The target was a pentapeptide repeat-containing protein from the Chryseobacterium group.

Target sequence: MNYFSDQKFTKISTEKLEKADYENCIFTECNFANQDLSDFKFSDCDFKDCDFSNAKIHQTAFRDVVFKNCKMIGLSFDDAHSFNISFKFEGCLLNHSSFYQLDIRKTVFKNCSLQEVDFTEANLSNSFFDDSNLTNAVFDRTILDQANLKNAINFSIDPSKNQLKKTKFAKDNLSGLLDQLQIIIE

Starting minibinder sequence: MTNREFAEILAERAEELLADNPEALAHAKERIGYLTDPNGPYGSPPDAPITYRPFRDFAHDLKRGMPSEPIADFARIARIVYIEAKEADQ

A model of the two together, with the target as the first chain:
């Protein structure tokens, strides 16, 4: 497998990108939408203003990868190579993506749209959701121990179905733990 | 889009994608059948609009029941169909 390091790729379409190991590379304004990224490996890479929507990421490796302002609609991260997976997301549109059963402890979601994201059976221990929109995101048998949801928006998490040991909430967003009760909070 | 219409589209895609995989095709068809069974695991009446949680459970059942690259790829295609159907309703 080919290897590339310390390179910058700008406005590249997938046809121009070889299946390879990429280390310490920067991808800016690249279009990967609806493309096959299977078996690519990305380590210490930054993606800025890229589009990954509906990409096939089967066995794609993501290690210490940062996504900034990326469109990432409908990604099945549960198909990615799970060993040493490590993400940070800033300003990303992740709607309809899946992290089903994935160990993504310490993941940062900052200012992201996470609408209808599937976190079923994911390990999100010590993760962060600052300024992120969790409308209709699914938490079911999810481990959120020590996760920080103080500044998370519109979450709905049933405490009887999820692990919330030492999970941080703001006093004014505790209503998201009560939606299953169908009470009125005024 | 109704659950019936969605299931019909997915059945067509399954035949195309999984033609060389008879066991995977049979597995996919069984799970597609649950999308229109109101008494099934997803509670999905055929004439009701598609919604996210039945689709999520369908995708989980597909992958959990037969973990393989062809099934994962079919599930990915199904998600694209779901997203496009939801966007077309706006």
């Amino acid at each position: 497998m080919n290897y590339f390091s310390d390179q910058k790729f700008t406005k590249i379409s997938t046809e121009k990108l070889e299946k390879a190991d990429y280390e310490n590379c920067i991808f800016t304004e690249c279009n990967f939408a609806n493309q096959d990224l299977s078996d690519f490996k990305f380590s210490d890479c930054d993606f800025k203003d890229c589009d990954f929507s509906n990409a096939k990421i089967h066995q794609t490796a993501f290690r210490d990868v940062v996504f900034k302002n990326c469109k990432m609609i409908g990604l099945s991260f549960d198909d990615a190579h799970s060993f040493n997976i490590s993400f940070k997301f800033e300003g990303c549109l992740l709607n309809h993506s899946s992290f089903y059963q994935l160990d993504i402890r310490k993941t940062v979601f900052k200012n992201c749209s996470l609408q209808e994201v599937d976190f079923t059976e994911a390990n999100l221990s010590n993760s962060f959701f600052d300024d992120s929109n969790l409308t209709n995101a699914v938490f079911d048998r999810t481990i959120l121990d020590q996760a920080n949801l103080k500044n998370a928006i519109n979450f709905s998490i049933d405490p009887s179905k999820n692990q919330l040991k030492k999970t941080k909430f703001a006093k004014d967003n505790l209503s998201g733990l009560l939606d299953q009760l169908q009470i009125i909070i005024e | 889009m109704t659950n019936r219409e969605f299931a019909e589209i997915l059945a067509e895609r399954a035949e195309e994608l999984l033609a060389d995989n008879p066991e995977a095709l049979a597995h996919a068809k069984e799970r597609i059948g649950y999308l229109t069974d109101p008494n099934g695991p997803y509670g999905s009446p055929p004439d009701a609009p598609i919604t996210y949680r039945p689709f999520r459970d369908f995708a989980h059942d597909l992958k959990r029941g037969m973990p393989s690259e062809p099934i994962a790829d079919f599930a990915r295609i199904a998600r694209i169909v779901y997203i496009e159907a939801k966007e077309a309703d706006q």

All structures and binding effects described here were predicted by computation, and none was measured.

The first mutant carried Tyr52→Leu in binder helix 3, where the tyrosine had rested against target Glu116 and Val138 and hydrogen-bonded to the Glu116 backbone. In the modelled complex, this was a strongly affinity-enhancing change. Leucine kept both packing contacts without the hydrogen bond, suggesting that a smaller hydrophobic side chain fitted the site better. This mutant became the parent.

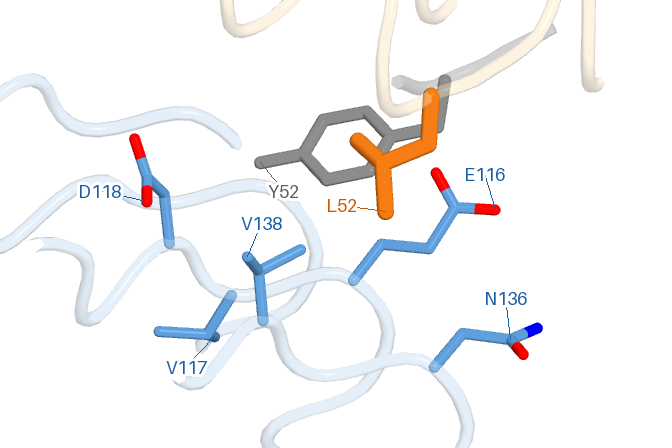
Tyr52→Leu beside target Glu116 and Val138, with the old side chain gray, the new one orange and target residues blue. Dashes in these pictures mark polar contacts in a single prediction; the description keeps to bonds found in a majority of the models.

Next came Ala11→Leu/Gly43→Lys/Glu69→Arg. Binder Ala11 in helix 1 and Gly43 in a loop had no lasting target contacts, while Glu69 in helix 4 formed a salt bridge with target Lys56 and touched His58. Relative to the parent, the mutant was predicted to bind better. Arg69 stayed against target His58 but paired with Asp39, and Leu11 and Lys43 remained out of steady contact. Binder Asp73 gained a hydrogen bond to target His58, although binder Arg76 now lay near the similarly charged target Lys56. The new polar pairings may explain the gain, but no mutation was tested alone. All three were carried into the new parent.

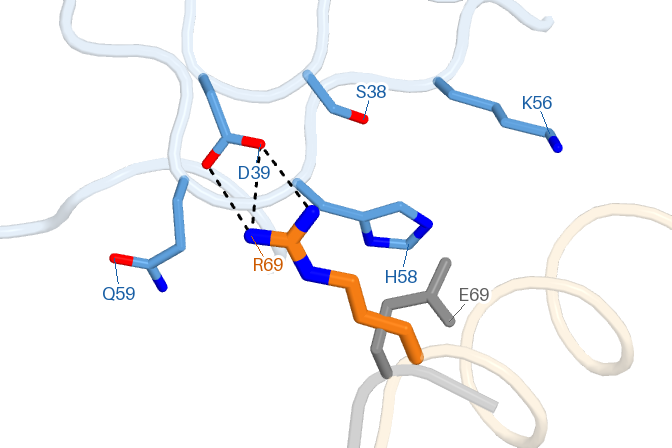
Glu69→Arg with target Asp39, Lys56 and His58.

Ile83→Val shortened a helix 4 side chain that leaned on target His96. Predicted affinity was about level with that of the parent, which was retained. Valine still reached His96, so the extra methylene seemed dispensable. The hydrogen bond from binder Asp73 to target His58 disappeared without evident cost.

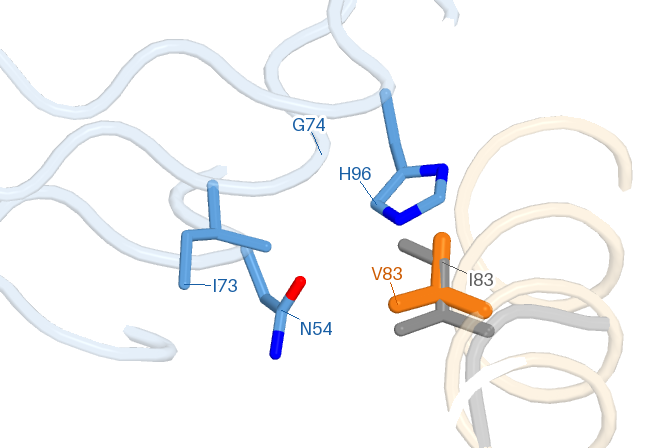
Ile83→Val near target Ile73 and His96.

Lys63→Asp reversed a charge in helix 3 that had formed salt bridges with target Asp78 and Asp79. Once it was made, the modelled interaction was severely undermined. The binder could no longer be placed reliably on the target. An acid facing two acids probably turned attraction into repulsion.

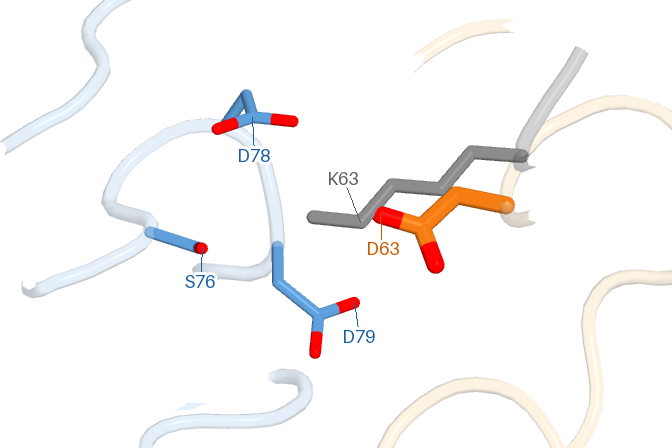
Lys63→Asp with target Asp78 and Asp79.

Asp73→Tyr replaced a helix 4 residue that lay against target Lys56, formed a salt bridge with it and hydrogen-bonded to His58. Per the model, the mutation greatly impaired recognition of the target. Tyrosine kept only the packing against Lys56. Losing the charge pair probably outweighed a new hydrogen bond between binder Arg79 and target Ser76.

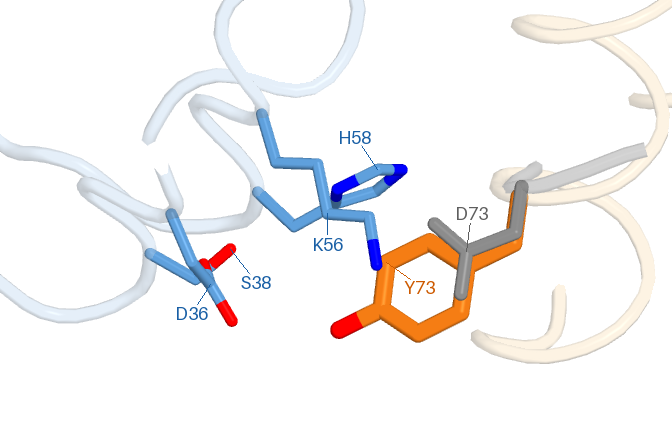
Asp73→Tyr beside target Lys56 and His58.

His60→Ile altered helix 3 where the histidine touched target Tyr100 and Thr120 and hydrogen-bonded to Asp118. For the complex, this was computed to be a strongly affinity-reducing change. No trustworthy bound arrangement emerged. The isoleucine side chain cannot form hydrogen bonds and may have left target Asp118 without a needed partner.

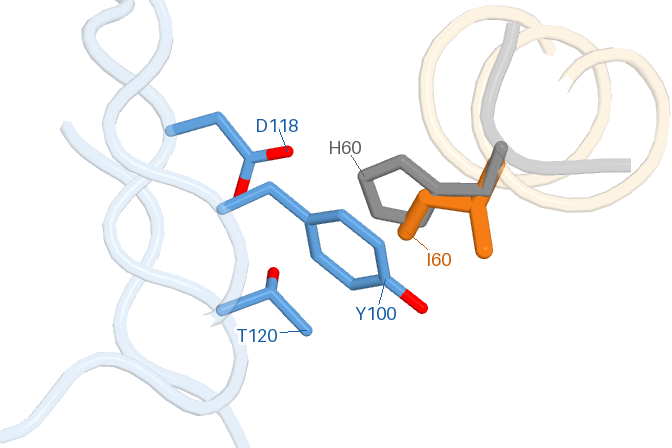
His60→Ile among target Tyr100, Asp118 and Thr120.

Asp73→Phe returned to the binder aspartate that engaged target Lys56 and His58. Compared with the parent, the mutant was expected to bind far worse. Like tyrosine, phenylalanine lay against Lys56 without either polar interaction, and binder Arg79 again bonded to target Ser76. The matching results pointed to the missing carboxylate or the bulk of the ring, rather than the tyrosine hydroxyl.

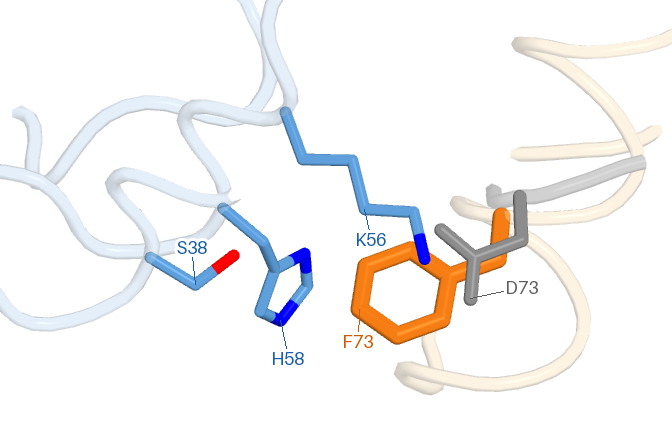
Asp73→Phe with target Ser38, Lys56 and His58.

Arg53→Met/Arg56→Lys/Arg79→Met replaced three binder arginines. In helix 3, Arg53 had no persistent contact, while Arg56 touched target Asp118 and Val138, hydrogen-bonded to Thr120 and formed a salt bridge with Asp140. In helix 4, Arg79 rested on target Gly74 and bonded to the His96 backbone. The result was a large predicted loss of affinity.

Met53 reached target Val138. Lys56 kept only target Asp118 of the old partners and added a bond to the Glu116 backbone, while Met79 merely grazed target Gly74 and His96. Binder Leu52 picked up target Asn136, and binder Asp73 lost its bond to target His58. Removal of the backbone bond made by Arg79 was a plausible cause, but the mutations could not be separated.

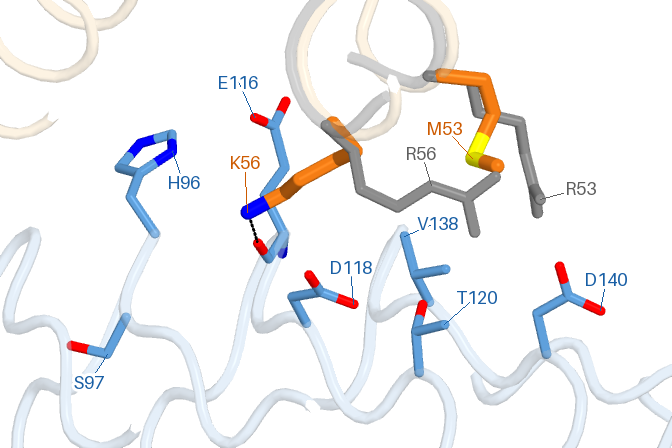
Arg56→Lys and Arg53→Met with target Glu116, Asp118, Thr120, Val138 and Asp140.

Ala72→Gln lengthened a helix 4 residue that only brushed target His58 and Asp79. With it in place, the computed interaction was preserved at about the same strength, and the parent was kept. Glutamine settled against Asp79, so there appeared to be room here but little reward for this added contact.

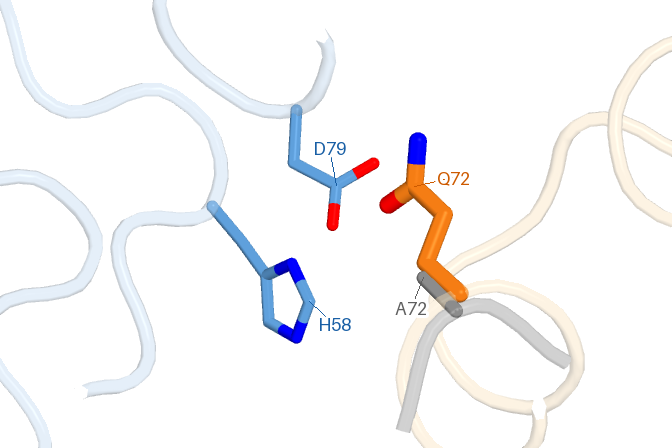
Ala72→Gln near target His58 and Asp79.

Ala72→Pro changed the same lightly engaged alanine. According to the model, recognition of the target was badly impaired. Proline made similarly faint contacts, but other residues shifted. Binder Arg69 switched from target Asp39 to Asp36 and approached the positive Lys56. Binder Arg64 lost its bond to target Tyr100, and binder Asp73 no longer packed against target Lys56. Since glutamine was tolerated, the likely cause was distortion of helix 4 by proline, which lacks a backbone amide hydrogen.

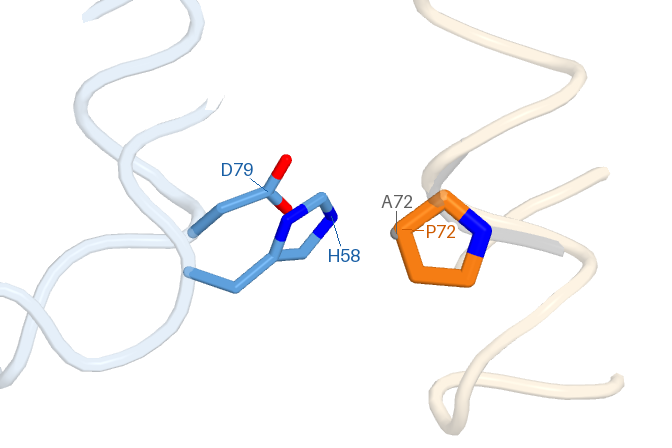
Ala72→Pro near target His58 and Asp79.

Arg64→His replaced a helix 3 arginine that hydrogen-bonded to target Tyr100. In the predicted complex, the change was affinity-reducing. Histidine held no steady contact, probably because it was too short to reach the tyrosine.

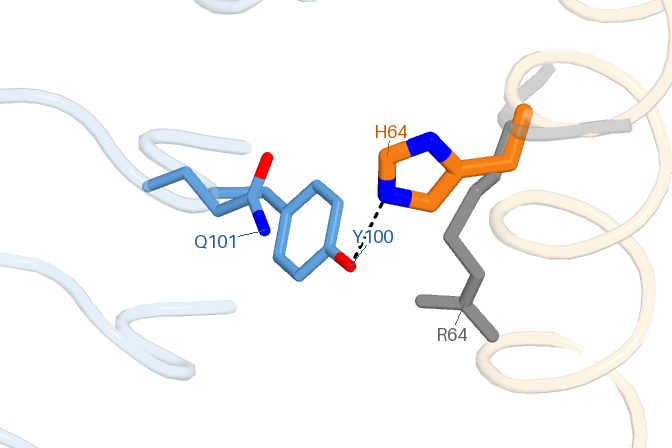
Arg64→His with target Tyr100 and Gln101.

Arg56→Ile changed the helix 3 arginine that spanned target Asp118, Thr120, Val138 and Asp140. Against the parent, the mutant was predicted to bind better. Isoleucine touched only Asp118, giving up both the hydrogen bond and the salt bridge, so its contacts did not explain the gain. A compact, uncharged side chain may have cost less to immobilize and strip of water. This mutant became the parent.

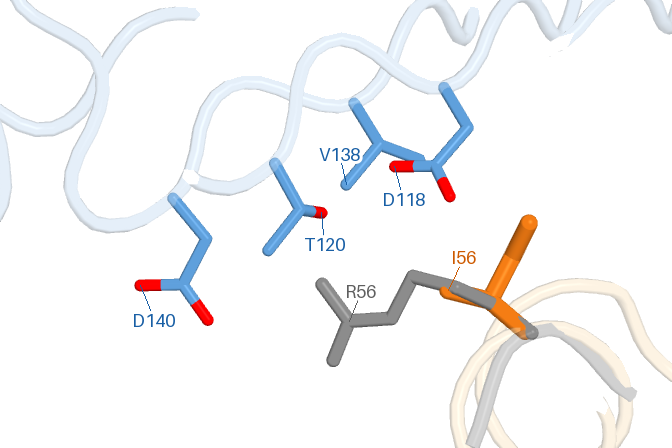
Arg56→Ile with target Asp118, Thr120, Val138 and Asp140.

Lys63→Arg/Arg64→Glu/Asp73→Leu involved both contacting helices. In this parent, Lys63 paired with target Asp78 and Asp79, binder Arg64 only skimmed target Tyr100, and binder Asp73 engaged target Lys56 and His58. Predicted affinity fell sharply. Arg63 kept the salt bridges. Glu64 lay against target Tyr100 and bonded to it and Gln101, but sat near the negative Glu121. Leu73 offered target Lys56 only packing, and binder Arg69 gained a bond to target His58. Losing Asp73 fitted the earlier results there, though repulsion at Glu64 could also have contributed.

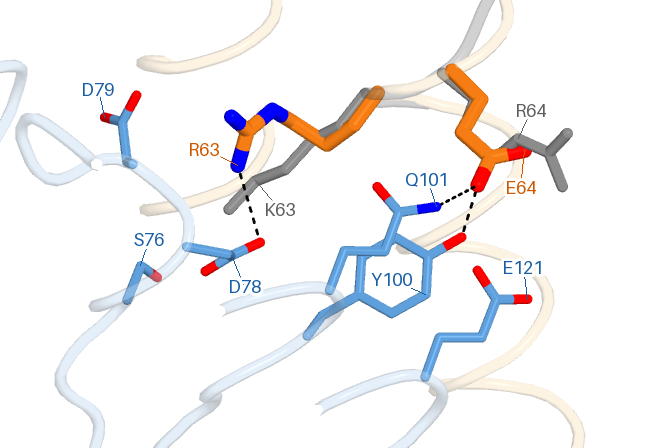
Lys63→Arg and Arg64→Glu with target Asp78, Asp79, Tyr100, Gln101 and Glu121.

His60→Ser put a small polar residue in place of the histidine that met target Tyr100, Asp118 and Thr120. After this mutation, the modelled interaction was much weaker. Serine retained only Tyr100 and was probably too short to reach the others. A new bond from binder Arg69 to target His58 did not compensate.

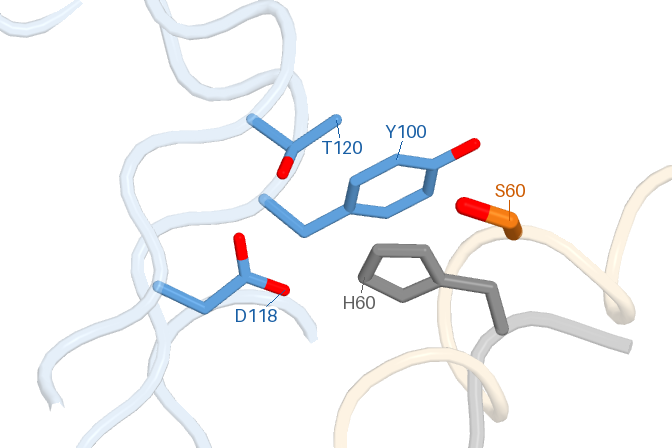
His60→Ser among target Tyr100, Asp118 and Thr120.

His60→Tyr presented a larger ring to the same target residues. Per the model, it severely impaired recognition. Tyrosine also kept only target Tyr100, while binder Arg79 gained a bond to target Ser76. Taken with isoleucine and serine, this suggested that the site needed histidine's particular combination of size and hydrogen-bond geometry.

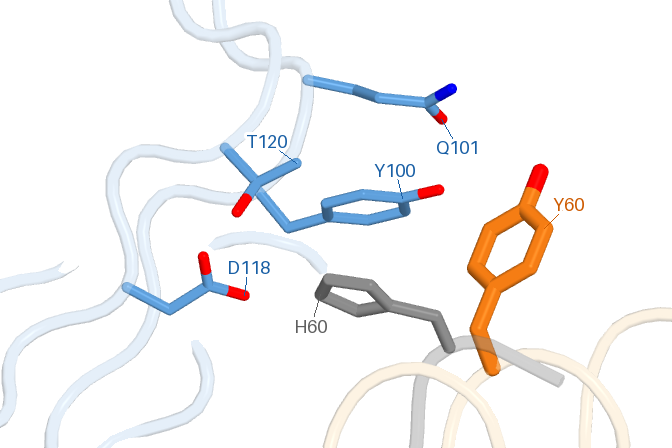
His60→Tyr among target Tyr100, Asp118 and Thr120.

The best design carried Ala11→Leu/Gly43→Lys/Tyr52→Leu/Arg56→Ile/Glu69→Arg and was predicted to bind far better than the starting design. Its interface was modelled with confidence, and binder Arg53 now formed a salt bridge with target Asp140, the former partner of binder Arg56.

Final sequence: MTNREFAEILLERAEELLADNPEALAHAKERIGYLTDPNGPYKSPPDAPITLRPFIDFAHDLKRGMPSRPIADFARIARIVYIEAKEADQ

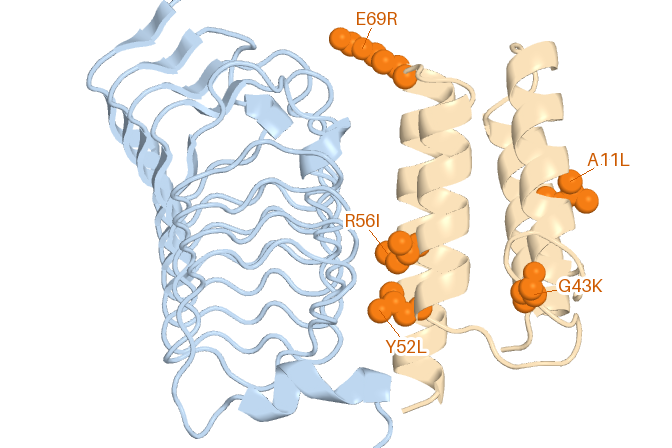
The final complex, with the target pale blue, the binder pale orange and side chains that differ from the start as orange spheres.

Overall, the predictions favored a binder that met this target through helices 3 and 4. On helix 3, they preferred aliphatic side chains at positions 52 and 56, histidine at 60 to bond with target Asp118, and a positive charge at 63 facing target Asp78 and Asp79. Arginine was preferable to histidine at 64. On helix 4, they favored aspartate at 73 opposite target Lys56. Arginines at 69, facing target Asp39, and at 79, bonding to the target His96 backbone, were supported only by combined mutations. Glutamine at binder position 72 and valine at 83 were tolerated. The predictions argued against an acid at 63, aromatic and probably other hydrophobic residues at 73, proline at 72, and every replacement tried for His60.